The binder covers a surface of strands and loops on a bacterial GFA family protein, where aromatic and other nonpolar side chains lie among polar and charged ones.

The target sequence: MKFEGGCHCGAVHFEVAAPSKWCAHCHCESCRRYHGAGYVTWAGFDVRGFRVTRGEDALRWYESSRDAERGFCGLCGSSMLFRSERSPGEMHIALGSLDGAIDRAPQAHVFFDTHVDWVAIDRELPIHRPND

The starting design, a helical minibinder of 78 residues: LPSRQDVEQLLAQLQRRLREDPEADHDMKFMLMIDIAVAQDILNNEASDEELQHLYDTAMRVLQNAQGEYEARQRAKQ

The two are predicted to dock like this:
Amino acid sequence: MKFEGGCHCGAVHFEVAAPSKWCAHCHCESCRRYHGAGYVTWAGFDVRGFRVTRGEDALRWYESSRDAERGFCGLCGSSMLFRSERSPGEMHIALGSLDGAIDRAPQAHVFFDTHVDWVAIDRELPIHRPND
Amino acid sequence: LPSRQDVEQLLAQLQRRLREDPEADHDMKFMLMIDIAVAQDILNNEASDEELQHLYDTAMRVLQNAQGEYEARQRAKQ
Repeated sequence: MKFEGGCHCGAVHFEVAAPSKWCAHCHCESCRRYHGAGYVTWAGFDVRGFRVTRGEDALRWYESSRDAERGFCGLCGSSMLFRSERSPGEMHIALGSLDGAIDRAPQAHVFFDTHVDWVAIDRELPIHRPND
Repeated sequence: LPSRQDVEQLLAQLQRRLREDPEADHDMKFMLMIDIAVAQDILNNEASDEELQHLYDTAMRVLQNAQGEYEARQRAKQ
């Protein structure tokens, strides 16, 4: 079973293999700024099942920290992917970049210390802050 | 043969490590919070002995790595 996604303009397309490893809402400031959003929902996948199926030359990587990169479309700017040496063997996919549902519902809110009040959240999910 | 309580005690140690090391790398904090959330979800659904063993081994490995990075940063400050 595979999940497919890509950028807004259609130049970049990718697929990932089930099963997902986790799914969570990240409220950190970096995610909010990179995506222009109140939070970003991510899912982690085994990198061995991740494949760019179209537009590899248009896919760009921004070094967001020494050991981490954010993948975006160089044509339309869609921010879609994250990878880090702190999660070796994983590709993180912003759920907004996927064409359909995945095999997992969000399990938690993380980095909630920088959440914004203008976004309603699922309050039944566990809430995690780095200093809790 | 780790018990549910053994796993819960390790998760509490992970939470404490996260709280007590504000200088930890952002992506490490992210993965620590993810690991804790996944473990809590499994425990809330009556974890099997095999799941308990896996959670215990994973939590031990993650805790050891986080402690090692903390200690390395403290030494570098001297």

All structures and outcomes here come from computed predictions, and real binding may differ.

At the start, the binder's second helix makes most of the contacts, with Phe30, Met33 and Ile34 lying along a patch that includes the target's Trp22, Val110 and Phe111. The binder's Asp25 and Glu69 form salt bridges with the target's Arg86. Each trial edits the best design so far, called the template, and is compared with it.

Trial 1 is F30I, which is predicted to bind far worse. In the template, Phe30 rests against the target's Trp22, Cys26, Val110 and Phe111. Isoleucine is also hydrophobic, but smaller and branched near the backbone, so it may not span this patch. No reliable pose emerges to test that idea.

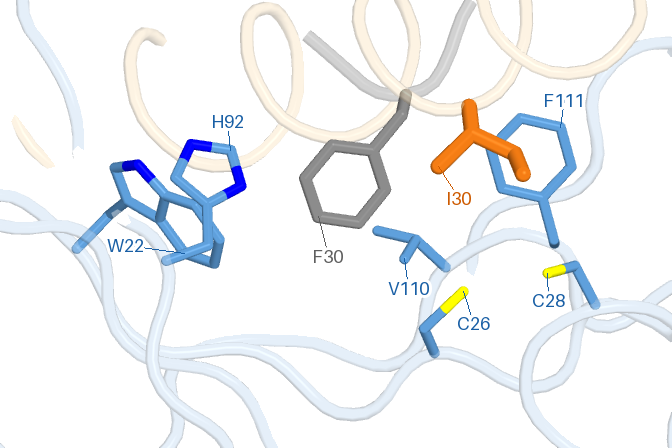
F30I near the target's Trp22, Cys26, Val110 and Phe111, with the old side chain gray, the new one orange and target residues blue. Each close-up shows one of several predicted models, with close polar atoms joined by dashes; the text follows the consensus of the predictions, so the two can differ.

Trial 2, F30R, is expected to hurt badly. Again the binder cannot be placed with confidence. Arginine has length, but burying its charge in a nonpolar patch would probably be costly.

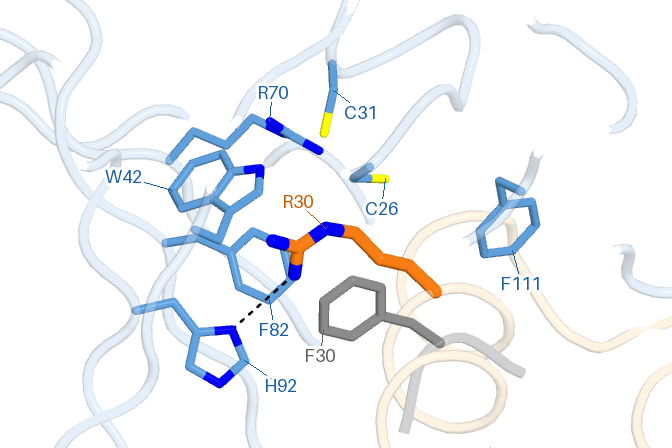
F30R with the target's Cys26, Trp42, Phe82 and Phe111.

With F30A, trial 3 is predicted to bind much worse, and its pose is uncertain too. A methyl group presumably leaves the ring's space largely empty. The starting design remains the template.

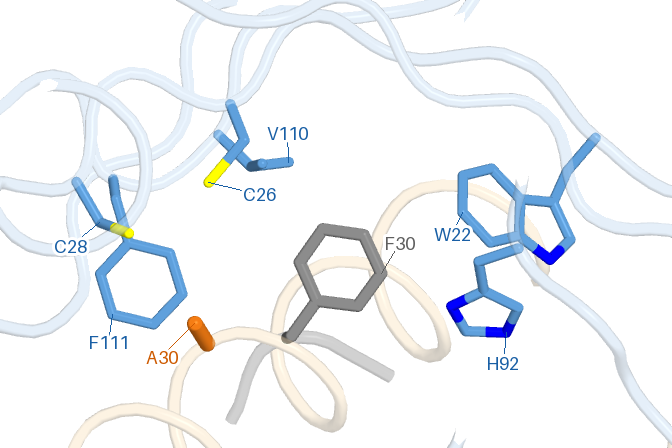
F30A with the target's Trp22, Cys26, Val110 and Phe111.

Trial 4 makes A47Y, which is expected to help. Ala47, in the loop between the binder's second and third helices, has no lasting contact, while tyrosine just grazes the target's Arg104 and Gln107. The binder's Glu51 also gains a salt bridge with Arg104, though its Arg19 and Lys29 lose contacts. The benefit may come from a small repositioning as much as from the ring. Tyr47 joins the template.

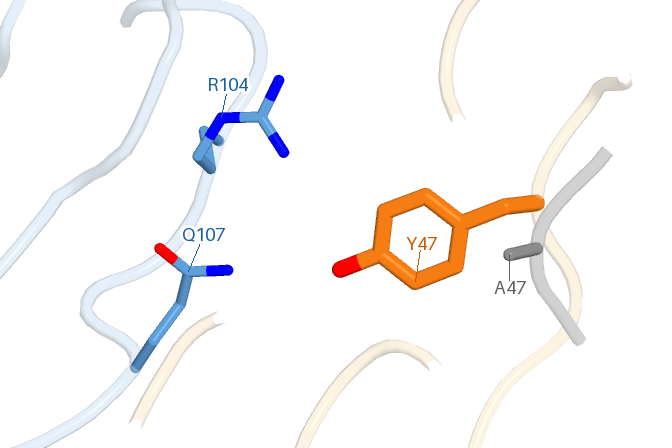
A47Y with the target's Arg104 and Gln107, the old binder laid onto the new pose.

Trial 5 combines L18N, D27F and I34M, and is predicted to bind worse. On paper it gains: Asn18 hydrogen-bonds to the target's backbone at Arg129 and Asn131, Phe27 spreads from Arg86 onto neighbors including Phe82 and His92, and Met34 reaches Ala24 as well as Trp22. However, the binder's Asp25 and Met28 lose packing against Arg86, and Phe30 leaves Cys26. Those losses may outweigh the gains, but no single edit can be blamed.

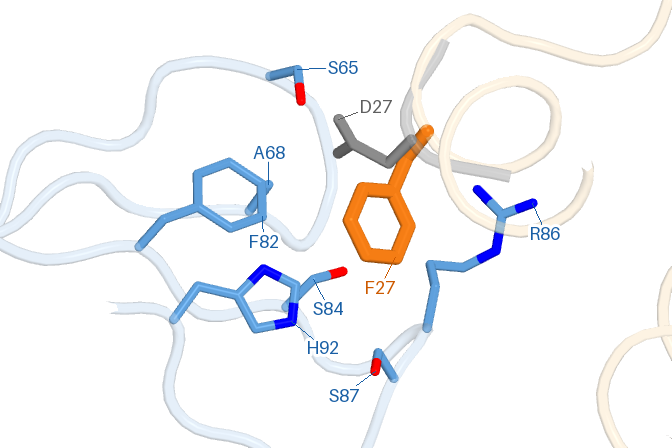
D27F with the target's Phe82, Ser84, Arg86 and His92.

In trial 6, D27F, M31E and V38N together are expected to hurt greatly. In the template, Asp27 touches the target's Arg86, Met31 lies against Ser87, and Val38 brushes Lys21, Trp22 and Gln107. Making two nonpolar side chains polar while removing an acid beside Arg86 could disrupt this face, but there is no dependable pose to examine.

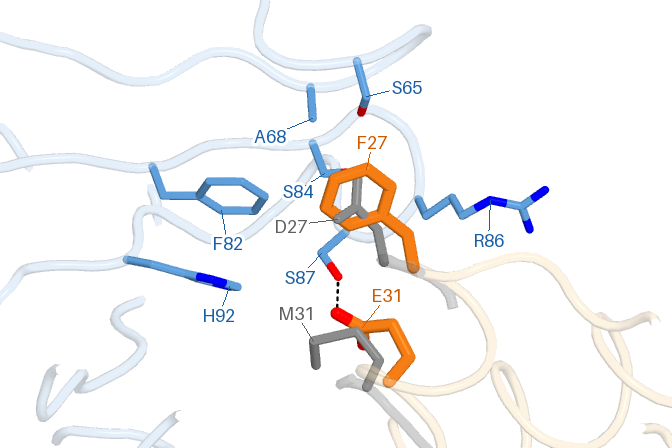
D27F and M31E with the target's Phe82, Arg86 and Ser87.

Trial 7, A37R in the second helix, is predicted to bind far worse. Ala37 sits lightly against the target's Gln107, Ala108 and His128. Arginine makes a hydrogen bond to His128, but the binder's Leu18 loses Pro130, and Asp25 and Asp27 lose packing against Arg86. The long side chain probably shifts the binder, a high price for the new bond.

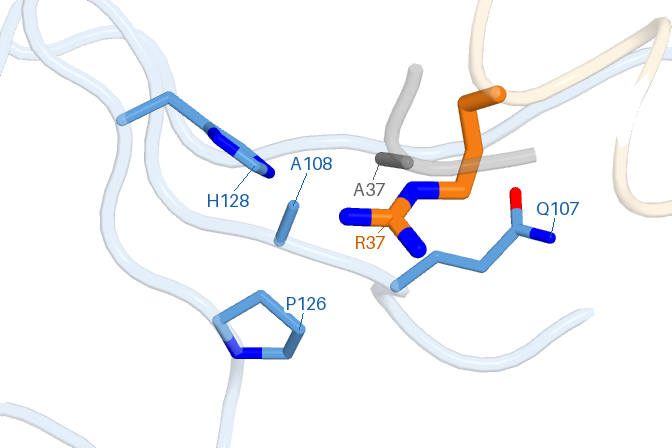
A37R with the target's Gln107, Ala108 and His128.

Trial 8 tries F30I on the template carrying Tyr47, and the edit is again expected to hurt severely. This time there is a pose to read: Ile30 keeps the target's Cys26 and Phe111 but misses Trp22 and Val110. The binder's Asp27 also moves from Arg86 toward Ser64, Ala68 and Phe82. Hydrophobicity seems insufficient without the ring's reach.

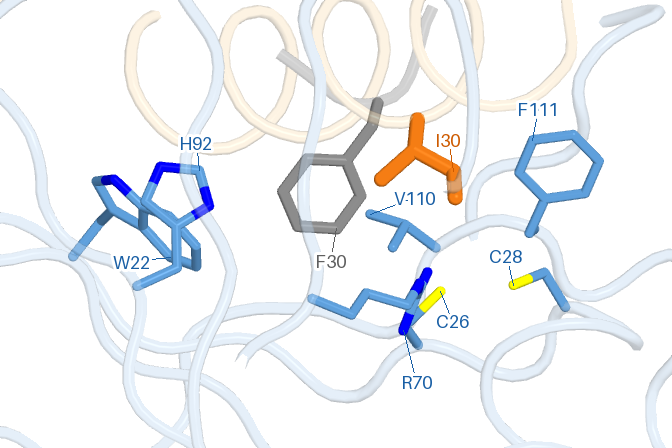
F30I with the target's Trp22, Cys26, Val110 and Phe111.

D41Y, in trial 9, is predicted to bind worse. Asp41, late in the second helix, hydrogen-bonds to the target's Gln107, whereas tyrosine only leans on it. The binder's Asp25 also loses packing against Arg86. The glutamine's amide appears better served by a small hydrogen-bond acceptor.

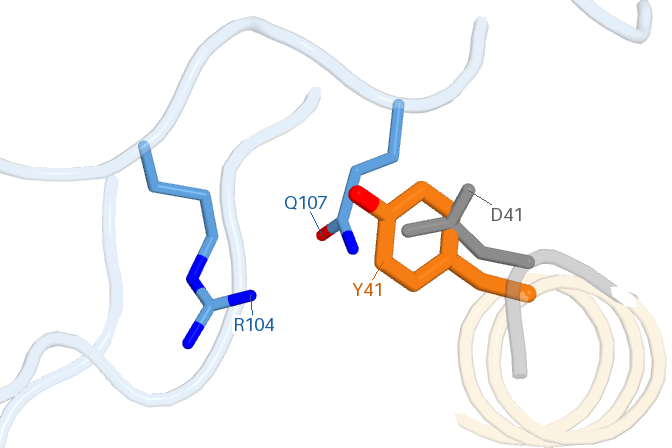
D41Y with the target's Arg104 and Gln107.

Trial 10 brings H54F in the third helix, and it is expected to help. Histidine only skims the target's Lys21, but phenylalanine lies across Pro19, Ser20 and Lys21. A nonpolar ring plausibly suits the proline and the lysine's hydrocarbon stem. The binder's Thr58 now meets Lys21 and Ile34 meets Val110, although the Glu51 salt bridge disappears. Phe54 is carried forward.

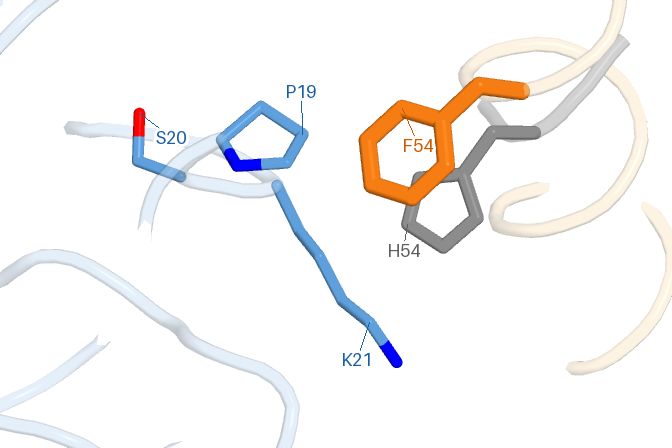
H54F with the target's Pro19, Ser20 and Lys21.

For trial 11, F54M, predicted binding is about the same. Methionine keeps only the target's Pro19, which suggests that nonpolar contact with the proline matters more than aromaticity. The template retains Phe54.

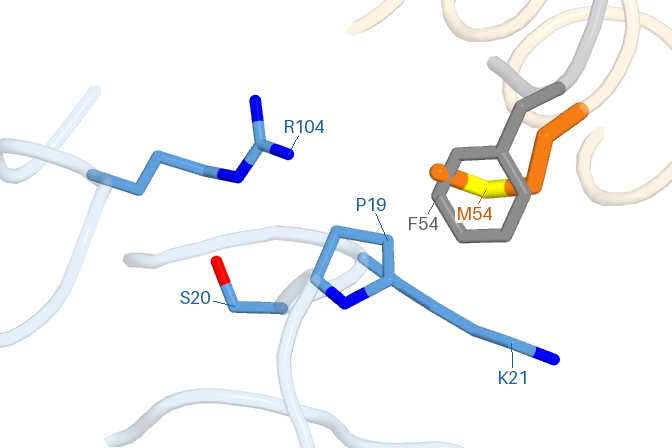
F54M with the target's Pro19, Ser20 and Lys21.

Trial 12 groups H26M, M28G and Q40N in the second helix, and is predicted to bind worse. Met26 keeps the target's Phe111 but loses Cys28, Gly28 gives up most of the binder's contact with Arg86 at that position, and the shorter Asn40 no longer brushes Pro126 and His128. Lost packing and glycine's weak helix preference are possible causes, though the edits are not separated.

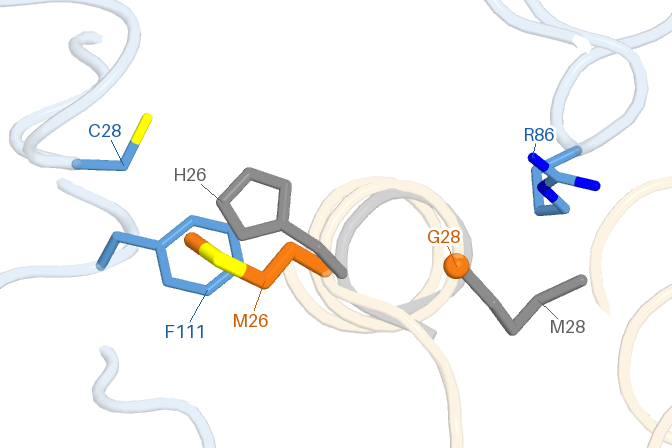
H26M and M28G with the target's Cys28, Arg86 and Phe111.

Trial 13, with L18F, Q40N and R61I, is expected to hurt considerably. Phe18 meets the target's Pro130 as leucine does, and Asn40 again falls out of contact. Ile61 replaces a positive charge near the target's Lys21 and reaches Pro88, which looks favorable. Elsewhere, the binder's Asp35 pairs with Lys21 but approaches the like-charged Glu90, and Asp25 loses packing against Arg86. These mixed changes do not clearly explain so large a drop.

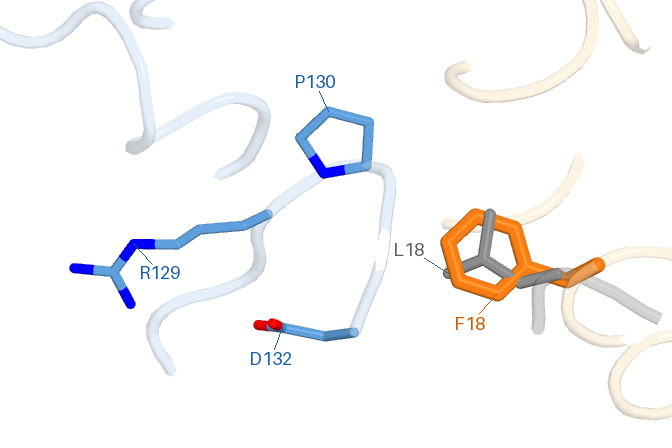
L18F with the target's Arg129, Pro130 and Asp132.

In trial 14, the combination of H26E, D35G and K77R is predicted to bind better. Glu26 keeps the target's Phe111 and loses Cys28, just as Met26 does, so that loss alone is unlikely to explain trial 12. Positions 35 and 77 have no steady contact before or after. Removing Asp35 might ease repulsion from the target's Glu90, but the contacts offer no clear account of the gain. All three edits enter the template.

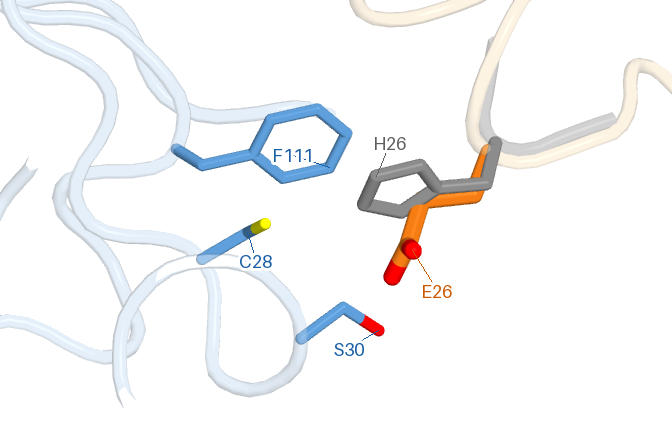
H26E with the target's Cys28, Ser30 and Phe111.

Trial 15 makes F30N, and the design is predicted to bind far worse. Asn30 holds only the target's Phe111, giving up Trp22, Cys26 and Val110. Like the other replacements here, it lacks the broad nonpolar face that this patch seems to need.

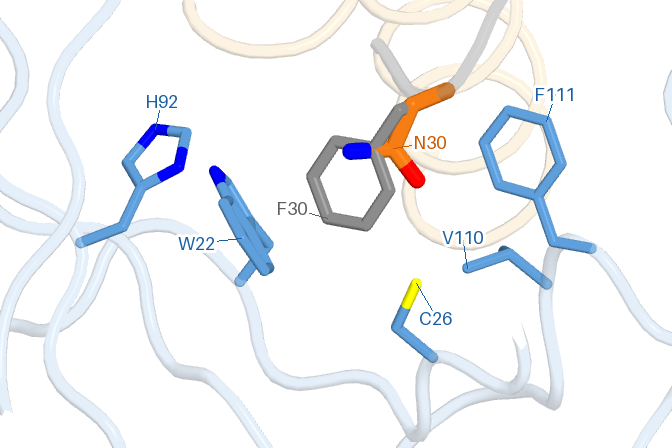
F30N with the target's Trp22, Cys26, Val110 and Phe111.

Trial 16 combines R19Q, R61F and N65Q, which together are expected to make little difference. Gln19 grazes the target's Asp132, Phe61 gains contact with Pro88, and Gln65 touches that proline as asparagine does. Added contact at these edges brings no evident benefit, and the template stays.

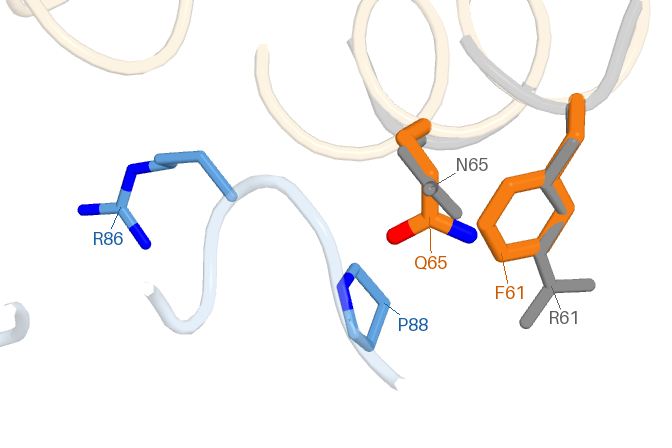
N65Q and R61F with the target's Arg86 and Pro88.

The best design overall comes from trial 14 and carries H26E, D35G, A47Y, H54F and K77R. It is predicted to bind far better than the start, with a confidently modelled interface.

The final sequence: LPSRQDVEQLLAQLQRRLREDPEADEDMKFMLMIGIAVAQDILNNEYSDEELQFLYDTAMRVLQNAQGEYEARQRARQ

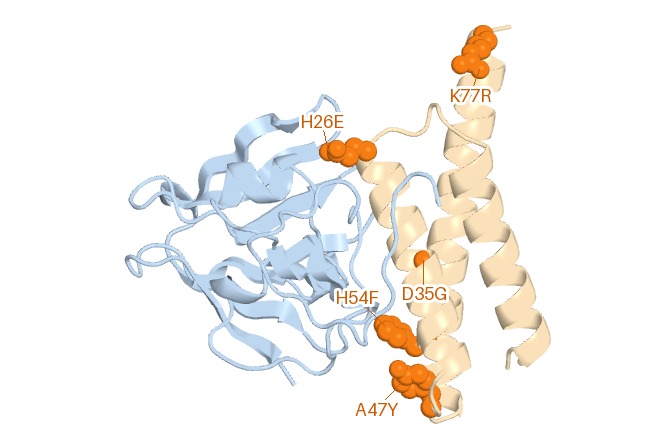
The whole final complex, with the target pale blue, the binder pale orange and side chains that differ from the start as orange spheres.

For this target, the predictions favor above all a phenylalanine at binder position 30, spanning the target's Trp22, Cys26, Val110 and Phe111, with nonpolar Met33 and Ile34 alongside. They favor a nonpolar side chain at 54, phenylalanine or methionine, against the target's Pro19, a hydrogen-bonding aspartate at 41 facing Gln107, and tyrosine over alanine at 47. The best design also surrounds the target's Arg86 with salt bridges from Asp25 and Glu69 and packing from Asp27 and Met28, though none of these is tested alone.

The predictions argue against smaller or charged side chains at 30, a long charged one in place of Ala37, and changes that loosen Asp25's packing against Arg86. A new contact is a poor guide by itself, since it often comes at the expense of others across the interface.